User: My target is a Clostridium toxin of the RelE/ParE family, from a type II toxin-antitoxin system.

Target sequence: MQNTITYSPHYNKKINKIFDDLECISTARMARFLKSYINAIETITIYANSSSNPNEKRLQMLNYKFKFFDEYVLIYRISNSNIIKMRDIYSQNENYQEYI

Starting 94-residue minibinder: MSEAERERREEEKRRGLANLITVAIDQIEEKSAKYLKAKNKPKVDKVIDELKALREYARKPGGNHSFKGQKLSSKGVIKLLLKAIETFMVILAN

Computed backbone of the complex, before any changes:
């Protein structure tokens, strides 16, 4: 089942920041990230419920999902009527469940 | 840093940015072959054509050229690239 996807301004700010940081490293690193990112979005679009569930019960009840890709985690929520809301991106090294 | 080294780094950045757009085009074409409904092909073709135009813009050395009436930094090019990917995923979902 395919879903409608929305992208918050906060999410867009985060993805732009990641590209800014990766550009300082190398364009090859940016390209590797982009390919992984596009594959992650495809998976979410097609298989929204297949991603990991958070440990915290509150986030589970709000139907939050974590998609791990590259060295990052994409945080999204599935609302009623199969609308996917892209909420945030963190490095996997961060304690990201505390920030949500 | 010498002027020659600065010019080489700028050329490498332009090539890297163009390659980044190429990666997106290749991914869009691959995923379209797998999932795209025939009714949506013209919409995706338009996205690809716009990305090809953006890639040609990114390849040009700096100066007084513009993209659709705008002068774009590398950050501006990346923002448009990301917007095109978002547009494609919405098309793919329908």

Where does the binder sit?

Advisor: Its first and third helices cover a mostly helical site, where the target's hydrophobic Phe19, Met30, Leu34, Ile38 and Ile41 lie among polar residues such as Asn39 and Glu42. All structures and outcomes here are computed predictions, not experimental measurements.

User: What does Lys31Arg do in the first helix?

Advisor: It is computed to be unfavorable. Arginine keeps the salt bridge to target Glu42 but loses lysine's hydrogen bond to target Asn39, while binder Met89 loses contact with that glutamate. These losses may explain the setback.

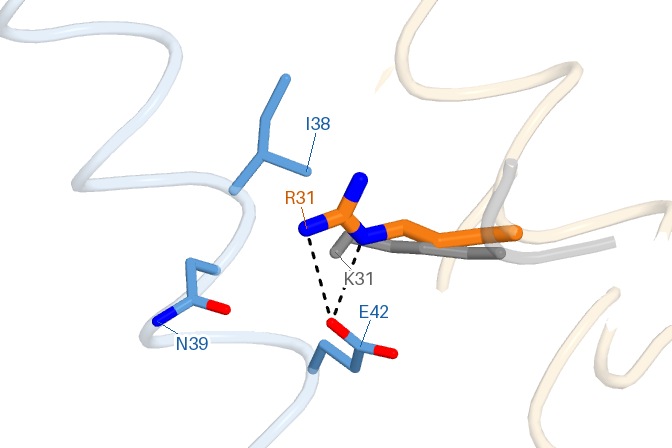
Lys31Arg beside target Ile38, Asn39 and Glu42, with the old side chain gray, the new orange and target residues blue. Dashes in these pictures mark polar contacts in a single prediction; the description keeps to bonds found in a majority of the models.

User: What about Ile85Val with Glu86Gln, in the third helix?

Advisor: The pair is predicted to be highly advantageous, giving the best design so far. The smaller valine still meets target Ile38. Glutamine stays against target Tyr7, adding a backbone hydrogen bond there and a hydrogen bond to target Asn12. Binder Ala93 also settles against target Asn3 and Ile5, bonding backbone to backbone with the former. The new bonds plausibly help, though neither mutation can be credited alone.

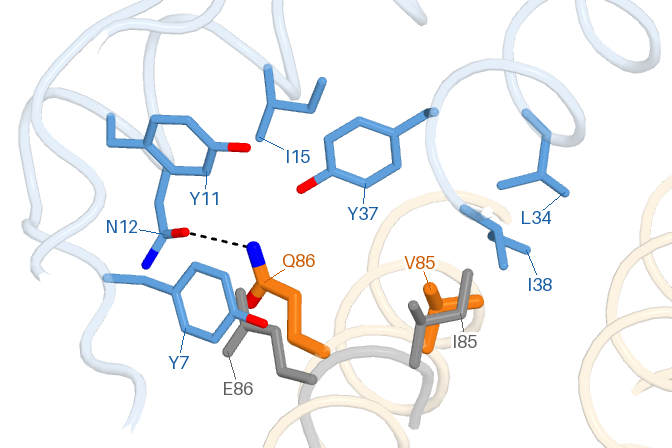
Ile85Val and Glu86Gln with target Tyr7, Asn12 and Ile38.

User: Keeping both, what if I add Met89Phe?

Advisor: This variant is more likely to bind, by the model, and becomes the best design so far. Methionine touches target Ile41 and Glu42, whereas phenylalanine also reaches Ile38, probably filling this hydrophobic patch better. Elsewhere, binder Val23 gains contact with target Leu34, and binder Gln86 loses its backbone bond.

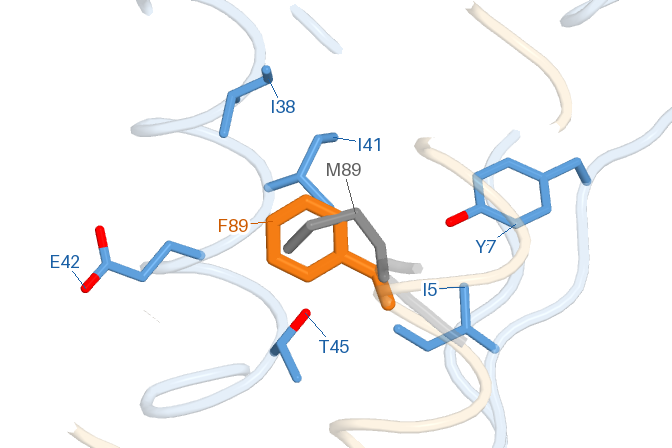
Met89Phe among target Ile38, Ile41 and Glu42.

User: On that triple mutant, how do Leu20Met and Tyr35His fare?

Advisor: They are predicted to be tolerated, without gain, so neither is kept. In the first helix, methionine retains leucine's contacts with target Met30, Ala31 and Leu34 and adds Phe19, while binder Val23 loses its contact. Histidine, like tyrosine, hydrogen-bonds to target Glu42 and rests against Ile46.

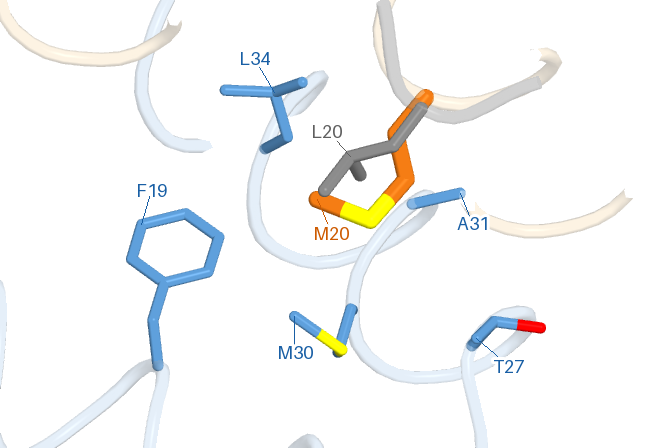
Leu20Met near target Phe19, Met30, Ala31 and Leu34.

User: And Leu81Glu with Ala93Pro?

Advisor: Together they are predicted to be damaging. Binder position 81 only grazes target Leu34 either way. Proline, ending the third helix, trades target Ile5 for Thr45 and loses the backbone bond to Asn3. Its lack of an amide hydrogen could be responsible, but so could the glutamate's new charge.

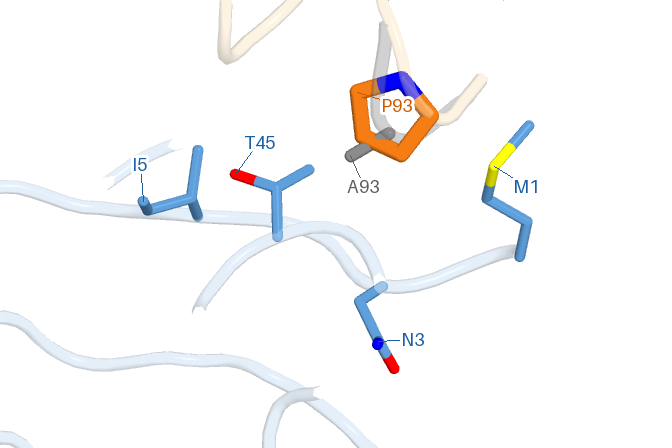
Ala93Pro with target Asn3, Ile5 and Thr45.

User: What happens with Leu20Ile and Gln86Asp?

Advisor: The computed effect is neutral. Isoleucine exchanges target Leu34 for Thr27. Aspartate hydrogen-bonds to target Tyr37 instead of Asn12 and regains the backbone bond to Tyr7, so one polar partner may substitute for another.

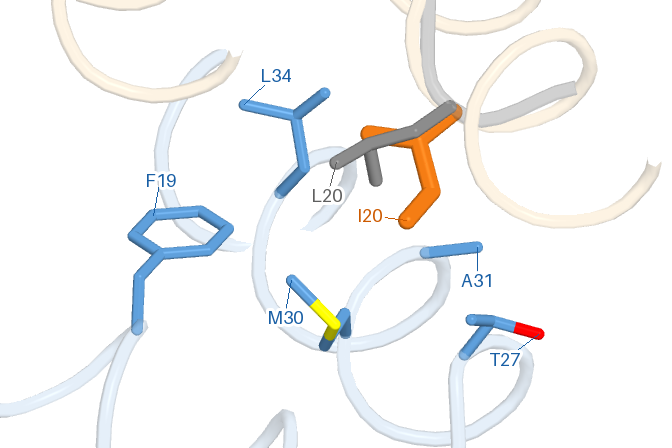
Leu20Ile beside target Thr27, Met30, Ala31 and Leu34.

User: How about Lys75Arg and Leu82Met, in the third helix?

Advisor: By the model, binding is about as likely as before. Arginine turns a simple contact with target Asp20 into a salt bridge. Methionine keeps target Ile15 and Phe19 and adds Leu34 and Tyr37. The contacts don't explain the lack of gain.

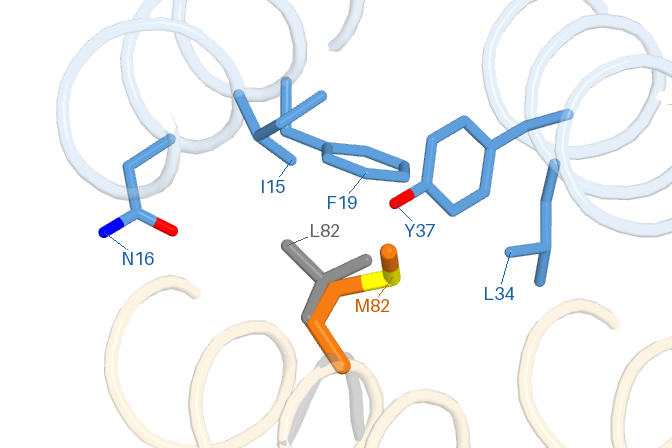
Leu82Met among target Ile15, Phe19, Leu34 and Tyr37.

User: What does Leu20Asn do?

Advisor: It is predicted to be tolerated. The polar asparagine gives up target Leu34 but hydrogen-bonds to the backbone of target Ala31, perhaps compensating. Elsewhere, binder Ser74 loses its bond to target Glu23, while binder Gln86 recovers its backbone bond.

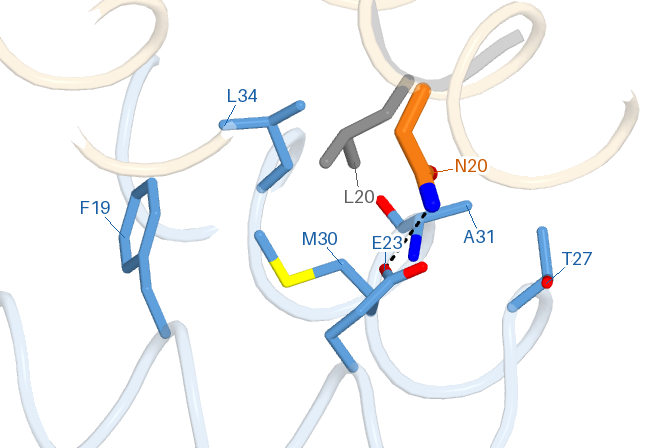
Leu20Asn near target Met30, Ala31 and Leu34.

User: And Gln27Arg with Ile78Val?

Advisor: This pair is computed to make little difference. Arginine, in the first helix, keeps target Ile38 but loses Lys35. The shorter valine, in the third, keeps target Phe19 but loses Met30. Those lost contacts seem dispensable here.

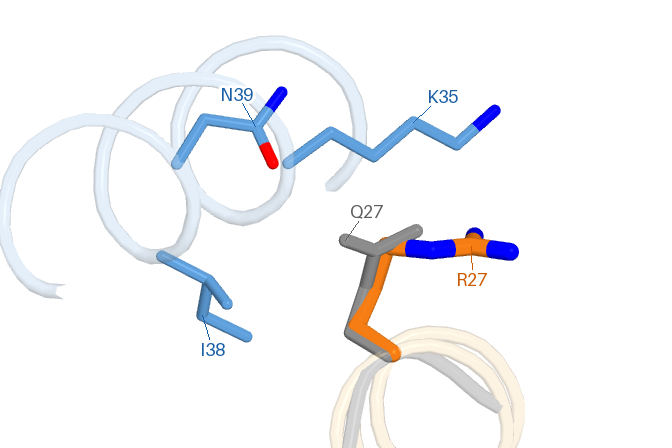
Gln27Arg with target Lys35, Ile38 and Asn39.

User: What about Leu20Phe?

Advisor: The model makes it no more or less likely to bind. The ring adds target Phe19 to leucine's contacts, but binder Leu82 loses that same partner amid other shifts, so packing may simply be redistributed.

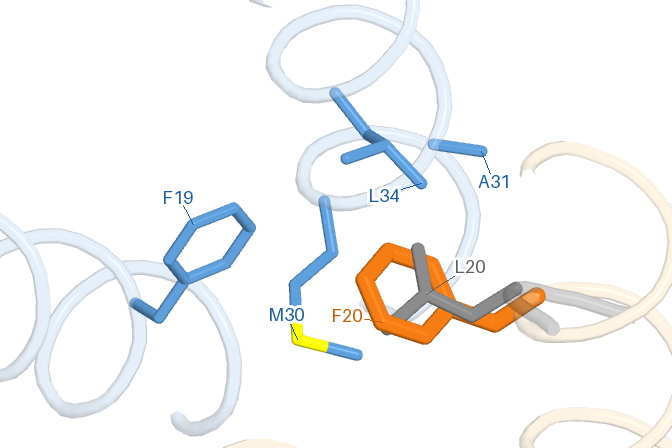
Leu20Phe beside target Phe19, Met30, Ala31 and Leu34.

User: How does Lys34Arg fare?

Advisor: Its predicted effect is neutral. Lysine, in the first helix, scarcely reaches target Glu42, whereas arginine forms a salt bridge. Binder Lys31 and Tyr35 already engage that glutamate, perhaps leaving little to gain.

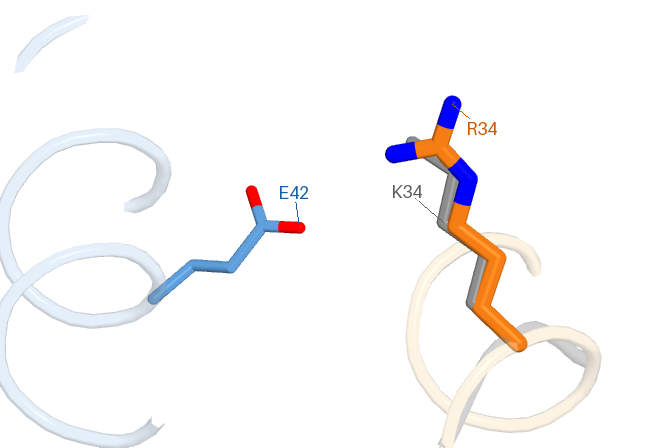
Lys34Arg with target Glu42.

User: And Gly16Phe, earlier in that helix?

Advisor: Computed binding is essentially unchanged. Glycine only brushes target Thr27, while phenylalanine lies against both Thr27 and Met30. Binder Lys13 also gains a salt bridge to target Glu23. Why these additions bring no benefit is unclear.

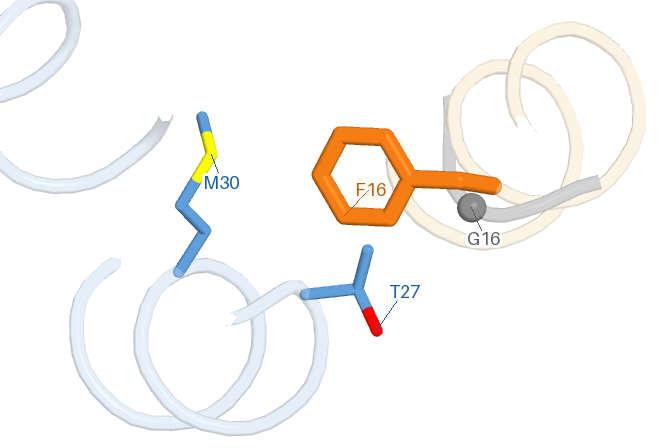
Gly16Phe near target Thr27 and Met30.

User: What does Lys75Pro do?

Advisor: Proline is predicted to be tolerated here. Lysine's contact with target Asp20 gives way to glancing contacts with Asp20 and Glu23. Since arginine also changes little in its paired variant, this position probably contributes little.

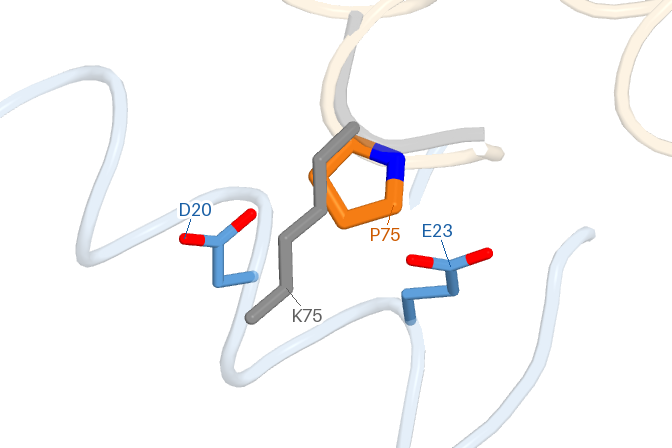
Lys75Pro beside target Asp20 and Glu23.

User: What about Ala24Gly with Gln27Glu?

Advisor: The variant is about equally likely to bind, by the model. Alanine and glycine both just skim target Leu34 and Ile38. Glutamate, similar in shape to glutamine, preserves the contacts with target Lys35 and Ile38 without forming a salt bridge.

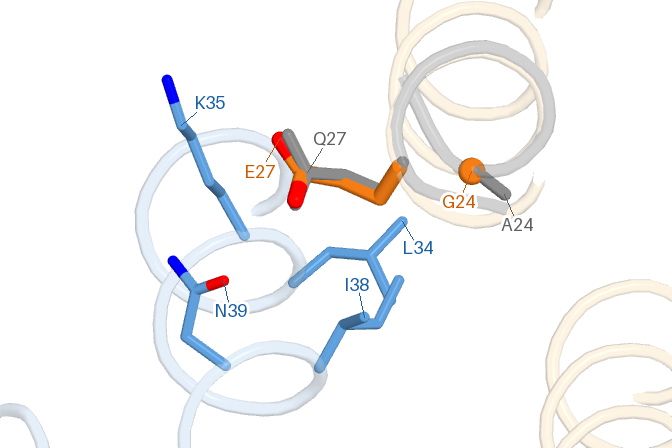
Ala24Gly and Gln27Glu with target Leu34, Lys35 and Ile38.

User: And Gln86Ile with Phe89Tyr?

Advisor: That combination is computed to be strongly unfavorable. The binder cannot be placed reliably, so its new contacts are unknown. Isoleucine cannot make glutamine's hydrogen bond to target Asn12, and tyrosine might push a hydroxyl toward hydrophobic target Ile38 and Ile41, but both explanations are conjecture.

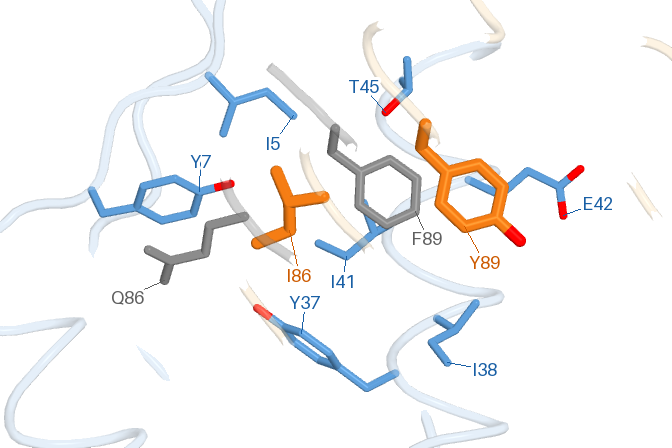
Gln86Ile and Phe89Tyr with target Tyr7, Ile38, Ile41 and Glu42.

User: What does Tyr35His do alone?

Advisor: It is predicted to be tolerated. Histidine preserves the hydrogen bond to target Glu42 and the contact with Ile46, suggesting that a smaller polar ring suffices.

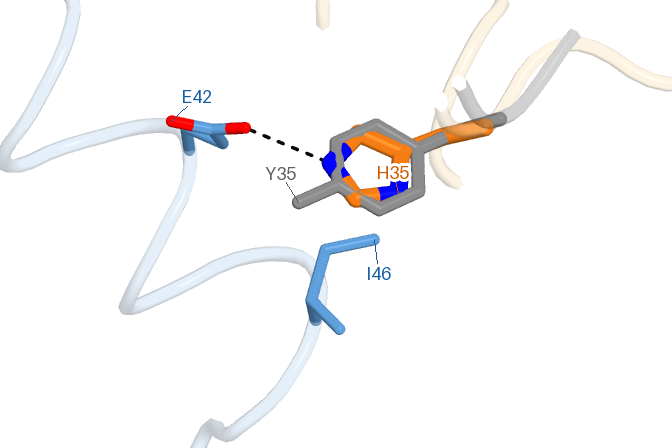
Tyr35His beside target Glu42 and Ile46.

User: How about Val23Pro with Asn94Ser?

Advisor: The computed outcome is neutral. Proline loses valine's contact with target Leu34, possibly offset by new hydrogen bonds from binder Gln27 and Gln86 to target Asn39 and Tyr7, respectively. At the binder's tip, serine, like asparagine, hardly meets target Gln2 and Asn3.

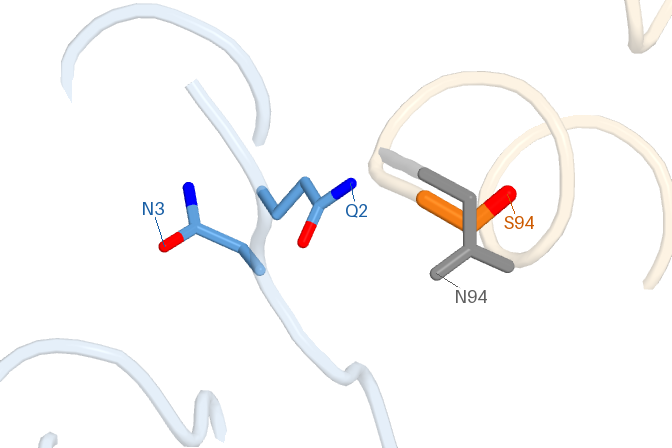
Asn94Ser near target Gln2 and Asn3.

User: What does Gln86Ile do alone?

Advisor: It makes binding less likely, by the model. Isoleucine still touches target Tyr7 but loses the bond to Asn12, and binder Ala93 slips off target Ile5. This suggests that a side-chain hydrogen bond matters here. The penalty is smaller than with Phe89Tyr included, implying that tyrosine adds harm in that pairing.

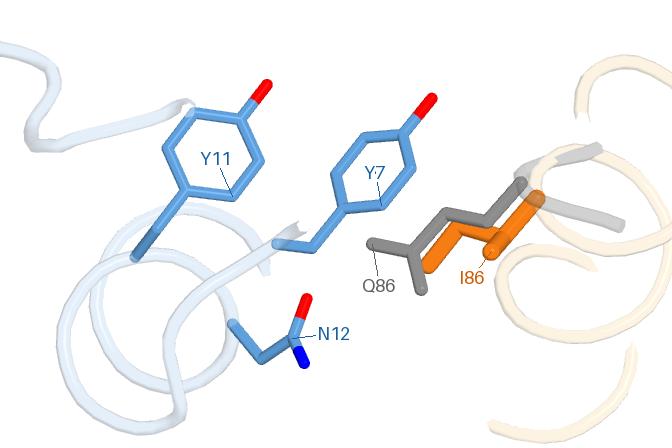
Gln86Ile with target Tyr7, Tyr11 and Asn12.

User: Which design is best overall?

Advisor: The one carrying Ile85Val, Glu86Gln and Met89Phe, which is predicted to be far more likely to bind than the start.

Its sequence: MSEAERERREEEKRRGLANLITVAIDQIEEKSAKYLKAKNKPKVDKVIDELKALREYARKPGGNHSFKGQKLSSKGVIKLLLKAVQTFFVILAN

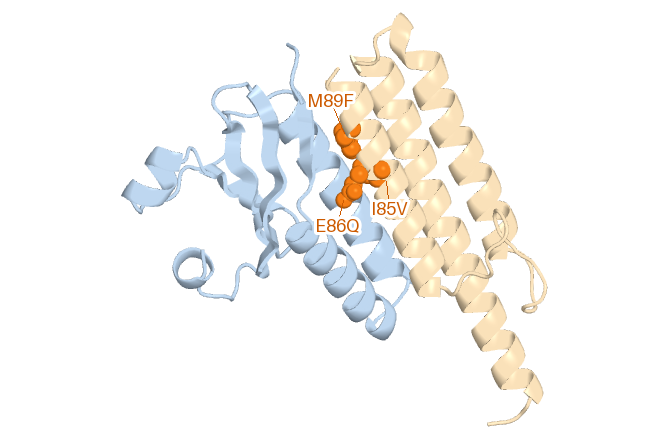
The whole final complex, with the target pale blue, the binder pale orange and the mutated side chains as orange spheres.

User: What does this target want from a binder?

Advisor: The predictions favor a well-anchored end of the binder's third helix. That means phenylalanine at 89 against target Ile38 and Ile41, a hydrophobic residue such as valine at 85, a hydrogen-bonding side chain such as glutamine at 86, and alanine at 93 pairing with the backbone of target Asn3. In the first helix, they favor lysine at 31 linking target Asn39 and Glu42, with tyrosine or histidine at 35.

Hydrophobic binder residues at 78 and 82 cover target Phe19, while binder positions 20, 27 and 75 accept varied chemistry, and extra contacts alone often bring no gain. The predictions argue against arginine at 31, isoleucine at 86 (especially with tyrosine at 89), and Leu81Glu combined with Ala93Pro.